Editing a minibinder against an Actinomycetes amidohydrolase

The target was an amidohydrolase from Actinomycetes.

Target sequence: MIIDAHVQLWTADSLWAAAARHPRVRRDHDVDALRASLAASEVDACVLVEAGPGTSADTTRCLEIAAWTPWAVGVVGWAPLTDPDLGDIIGKHRAEPGGQHLVALQERVYELEEDFLDRPGTRAGLTAVAECGLAIELAVRTEQLPSVARLAEAMPGARIVLQQAGSPWVTGGAEGLAEWQRGIEPVAACGNVRAKLSGLVTLAHWDRWSVDDLRPYVDHAVEVFGARRLMFGSDWPTSELAATYPESLRAIASLLGGLHRDVFAETAVSTYQLELSDVRPAGPR

Starting binder sequence: MTKEEKKKAKEIIKEFHDKGLDEYLEVFYPPLSYRAPKLIEKMNISEEDKEKMRFLLKMFKKELRE

Predicted structure:
């Protein structure tokens, strides 16, 4: 069983599709394109991550897709964390078609103030997310990693997932690595934090990266988190800015010495509490 | 983002591809885009092209919020 824990669906009309050098990104990345990419690399299942601009509509869309898609085994949604009705919002999503696939809510913290995760209103919302049995998923700037560590320490019962390994500045050379190491180590010391090895190629130079550019980050993540708290995510289709789907998969697999069972399956299953009994693989196995 | 703003942004992006300046567009990737203002000012490109980059930064931020 191979699980891609981080895929999104978006259209060719985005500025990112226009910014891409390669024509592969300038097409719609719908469910059929995703299935083809997963099948071509023999990936059995995925977790869909909402890609909307801070509204419930994309969460609803991802849940509906998961209802019809037996290899889409989980959905990471979005809801406004400071809304006092957050519990009701989560409940409404769970009642929608495919609502049983809701496994986490994410926030794009990199767009927000450095103290956002420390605010009482945010903490109340994150508590509600955890009390609903959902993981808390965060996309951060490297400088926000200390606030993630404080959150994890304050909420030891919460399952926290850090996207893109905490967004290291891969093109920043030795300084970028050292900055990220200082931030990520206190986060990884918290046993309730997991990290996605996702989208790292997009953090590098898109047309000239190599596996060696990623090695120091993957090696350090393994050292401080351990494989049981790391999970593979392609970050498809955004990763196609820098790599084909197979290249993204092979980059992480080669740095781990193969398709590590924890990183490519078991960590995602335990983190998101995935139900795999009815899964029908995206491609032939 | 208005339809006219999106059209202008796409035209600038195409211009950067045509001029071989497309690697500079990498600064707008959201987890790293907070670094973009300082990086743009240090780029070895014309002031006119820096103005285009500053416009693109605003447009990418609008797309994230919409």

All structures and binding outcomes described here were predicted by computer rather than measured.

The first mutant, R35M, came out behind the starting baseline in the prediction. In helix 3, binder Arg35 had rested against target Trp169 and formed a salt bridge with target Glu179. Methionine kept the tryptophan contact but had no charge to pair. The binder also shifted, so the lost bridge may have been only part of the cost.

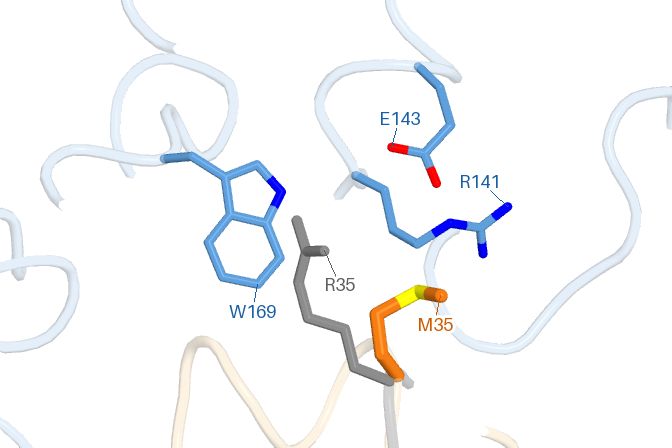
R35M near target Arg141, Glu143 and Trp169, with the old binder laid onto the new pose, the old side chain gray, the new one orange and target residues blue. In every panel, a dashed line is a polar contact in that particular model; the discussion ignores those that don't recur across predictions.

Together, K6E, A9V and E23D were predicted to diminish binding sharply. Binder Lys6 had paired with target Asp13, Ala9 had touched target Leu15, and Glu23 had paired with target Arg208. The mutant could not be placed reliably. Repulsion between the new Glu6 and target Asp13 was plausible, but no single edit could be blamed.

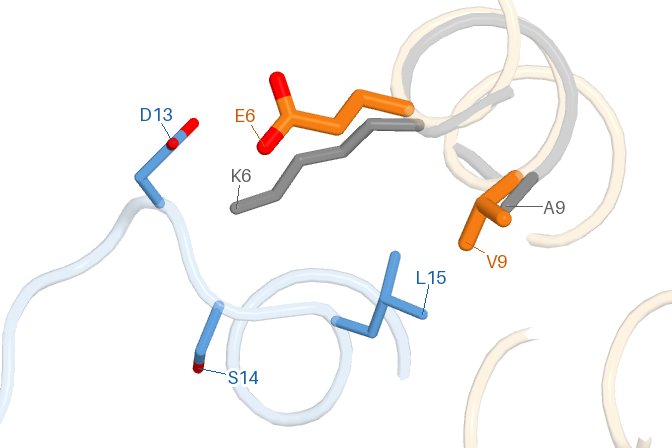
K6E and A9V laid onto the earlier pose, near target Asp13, Ser14 and Leu15.

R35K left predicted binding about the same and was not kept. Lysine preserved the positive charge but held neither target Trp169 nor Glu179 steadily, which suggested that those contacts were dispensable in the starting design.

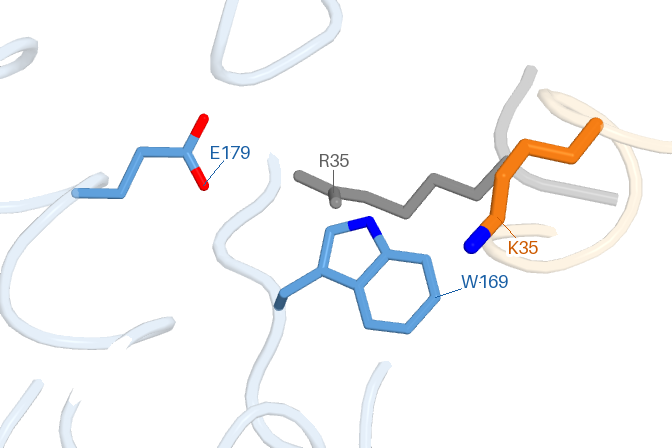
R35K with target Trp169 and Glu179.

L25E, in helix 2, underperformed in silico. Binder Leu25 had made a nonpolar contact with target Ala19, whereas glutamate lay against target Trp206 and close to Asp207. Trading hydrophobic packing for two neighboring negative charges probably accounted for the loss.

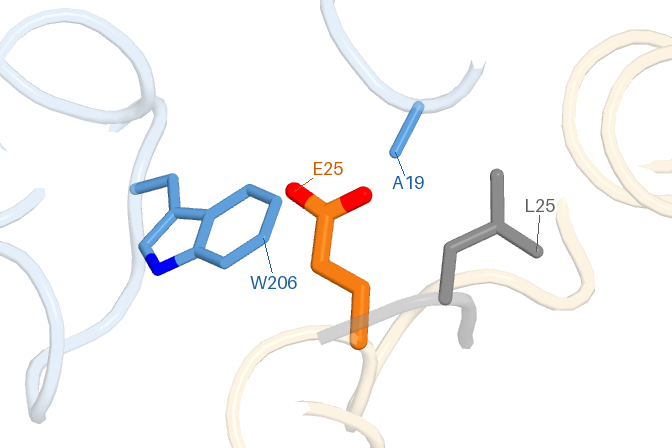
L25E with target Ala19 and Trp206.

L32F was predicted to boost binding and became the baseline. In the loop between binder helices 2 and 3, phenylalanine met target Trp169 and Leu203, as leucine had, and its larger aromatic ring probably fitted that hydrophobic surface better. Nearby, binder Pro31 gained contact with target Ser167, and binder Ser33 formed a hydrogen bond to target Glu111.

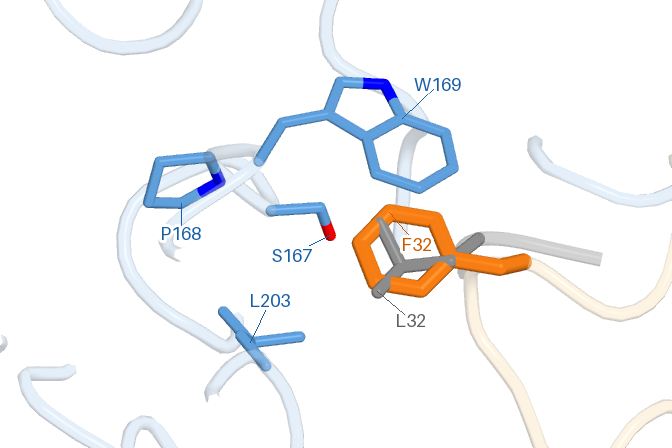
L32F with target Ser167, Pro168, Trp169 and Leu203.

For F28L, the predicted effect was negative. Binder Phe28, in helix 2, had only grazed target Trp16, and leucine made no lasting contact. The hydrogen bond from binder Ser33 to target Glu111 also disappeared. So slight a direct contact explained little, though the ring may have supported the adjoining loop.

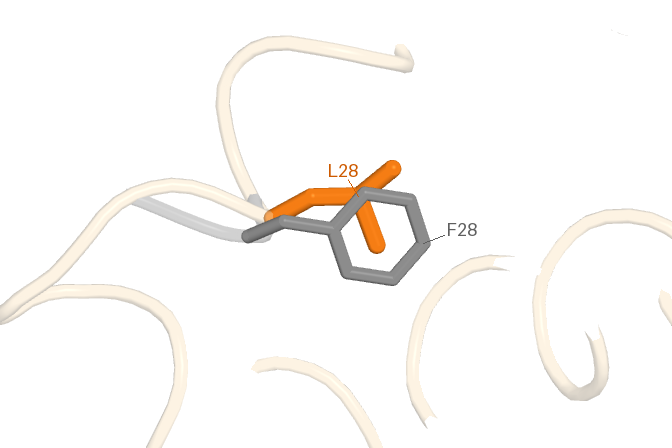
F28L, with no target residue near enough to draw.

The combination of K6N, F60N and L64I was expected to hurt binding. Binder residue 6 lost its salt bridge to target Asp13. In helix 4, residue 60 exchanged packing against target Leu15 and Trp16 for a backbone hydrogen bond to target Arg108, while residue 64 lost its hold on target Gly54, Arg108 and Glu111. The binder shifted, and the separate effects could not be untangled.

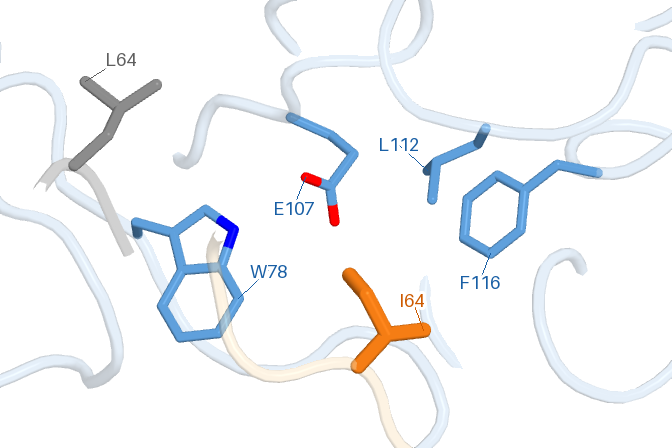
L64I near target Trp78, Glu107, Leu112 and Phe116, with the old binder laid onto the new pose.

A mutant carrying I13V, F60W and R65I came out far behind in the prediction. The smaller Val13 kept target Ala18 but lost Ala19, which the bulkier Trp60 now reached. Ile65 gave up a salt bridge with target Glu107. Elsewhere, binder His17 lost contact with target Ala19, and binder Asp22 its bridge to target Arg21. Disturbed packing around Ala19 was one possible cause, although no edit was tested alone.

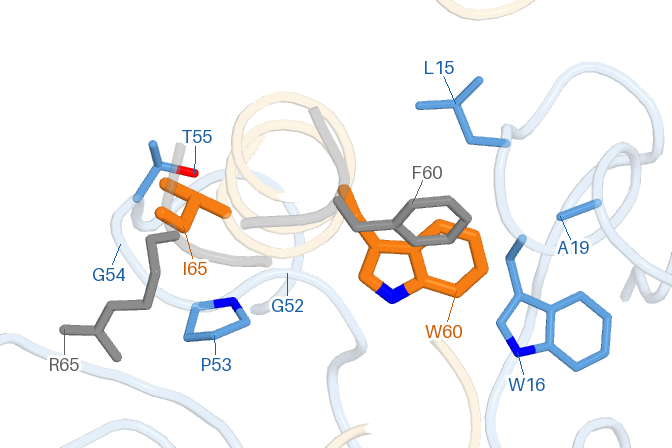
R65I and F60W with target Leu15, Trp16, Ala19 and Gly52 through Thr55.

E63A outperformed the baseline in silico and was carried forward alongside L32F. In helix 4, binder Glu63 had touched target Ser14 and Leu15 and hydrogen bonded to the Leu15 backbone. Alanine merely brushed target Leu15, Gly52 and Pro53, while binder His17 gained a hydrogen bond to target Arg26. The direct contacts did not explain the gain; perhaps alanine avoided the cost of partly burying a charge, or favored the helix.

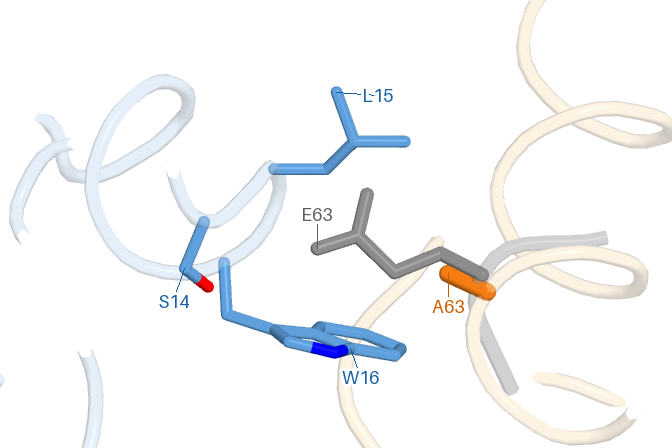
E63A with target Ser14, Leu15 and Trp16.

The predicted effect of K10L, E26D and R65E together was positive, and all three entered the baseline. In helix 1, Leu10 gave up lysine's salt bridge and hydrogen bond to target Asp13 but stayed against target Leu15, a suitable nonpolar partner. In helix 2, the shorter Asp26 retained the bridge to target Arg21 and the contact with Trp206, and now also packed against Arg21. Binder residue 65 only skimmed the target before and after. Which edit helped remained unresolved.

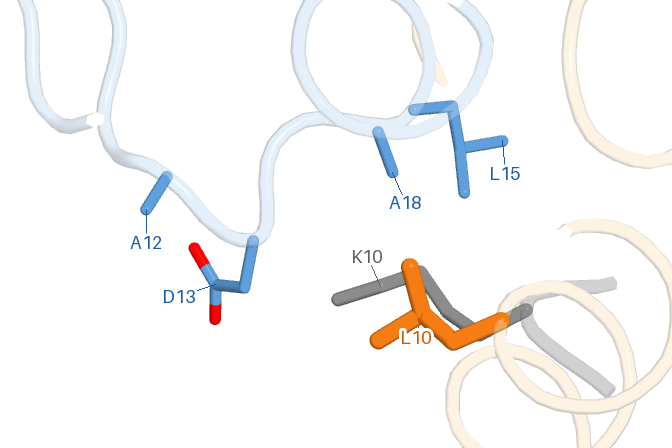
K10L with target Ala12, Asp13, Leu15 and Ala18.

H17I was expected to hurt binding severely. Binder His17, in helix 1, had hydrogen bonded to the backbone of target Ala18 and rested against Ala19 and Arg26. With isoleucine, no dependable placement emerged. Its branched, nonpolar side chain could not supply that hydrogen bond, a likely reason for the loss.

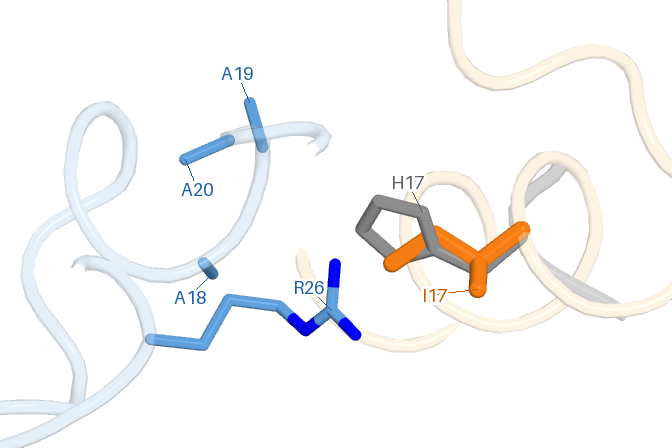
H17I laid onto the earlier pose, near target Ala18, Ala19, Ala20 and Arg26.

K6R came out roughly level in the prediction, so lysine stayed. Arginine preserved the salt bridge with target Asp13 and added a hydrogen bond to its backbone, with no evident benefit. Either positive side chain appeared to serve.

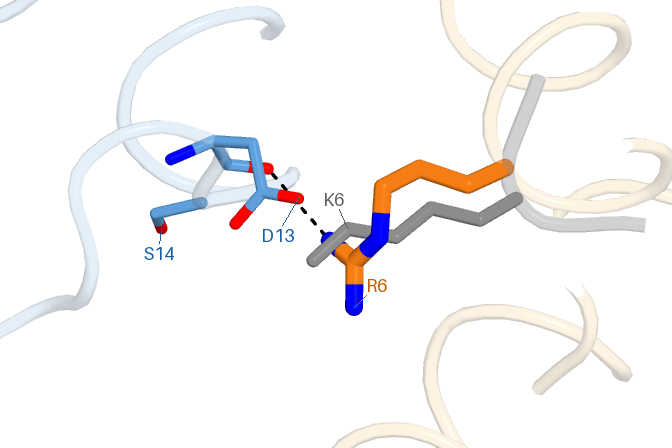
K6R with target Asp13 and Ser14.

Y34M underperformed by a wide margin in silico. Binder Tyr34, in helix 3, had lain against target Arg141. Methionine touched that residue plus target Tyr110, Val140 and Ser167, but binder Pro30 and Pro31 lost their respective contacts with Tyr110 and Ser167. The aromatic ring may have suited arginine's flat, charged group, while the flexible replacement may have intruded on the loop's partners.

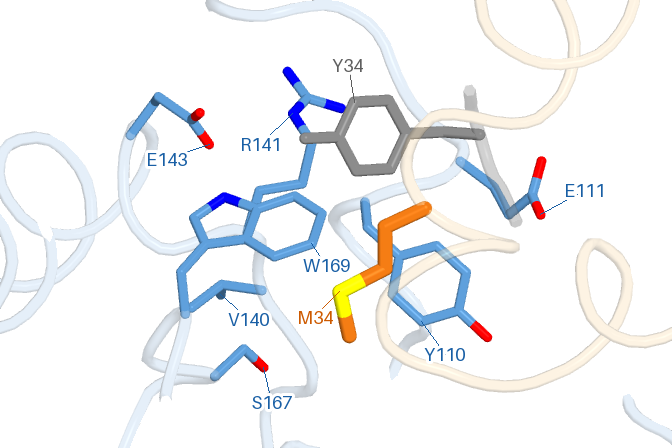
Y34M with target residues including Tyr110, Val140, Arg141 and Ser167.

R35F was predicted to diminish binding greatly. Phenylalanine kept arginine's contact with target Trp169 and added target Arg141, but the binder shifted, and its Pro30 and Pro31 again lost target Tyr110 and Ser167. Since lysine had been tolerated earlier and methionine had not, this position seemed to prefer a positive, polar side chain, even without a steady salt bridge.

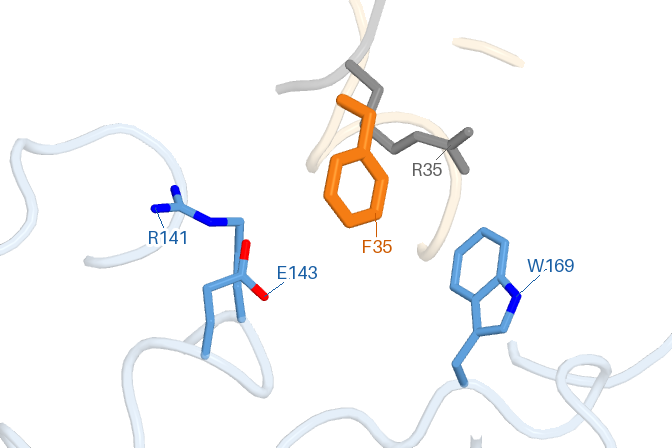
R35F near target Arg141, Glu143 and Trp169, with the old binder laid onto the new pose.

The best design overall carried K10L, E26D, L32F, E63A and R65E. It came out far ahead of the start in the prediction, with a confidently modelled interface.

Final binder sequence: MTKEEKKKALEIIKEFHDKGLDEYLDVFYPPFSYRAPKLIEKMNISEEDKEKMRFLLKMFKKALEE

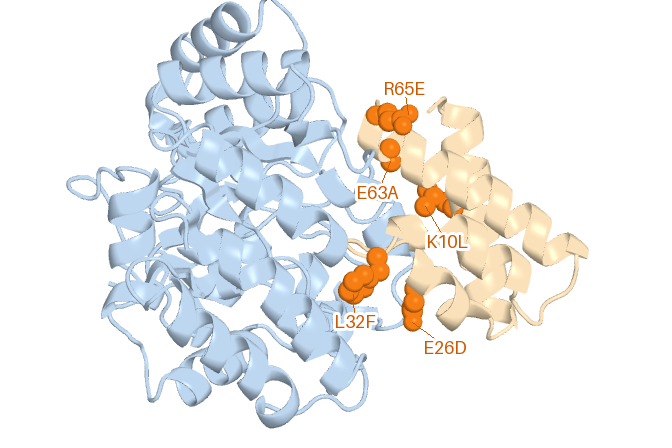
The final complex, with the target pale blue, the binder pale orange and side chains that differ from the start as orange spheres.

Against this target, the predictions favored an aromatic binder Phe32 on target Trp169 and Leu203, an aromatic Tyr34 on target Arg141, and a hydrogen-bonding His17 at the backbone of target Ala18. They also favored a small alanine at binder position 63, hydrophobic Leu25, aromatic Phe28, and positive side chains at 35 and probably at 6, opposite target Asp13. Support for nonpolar Leu10, Ile13, Phe60 and Leu64 along the target stretch from Leu15 to Ala19, and for Asp26 beside target Arg21, came only from combined edits. The predictions disfavored an acid at binder position 25, nonpolar replacements at 17 and 35, and edits that added contacts while loosening the binder's Pro30 and Pro31 from target Tyr110 and Ser167.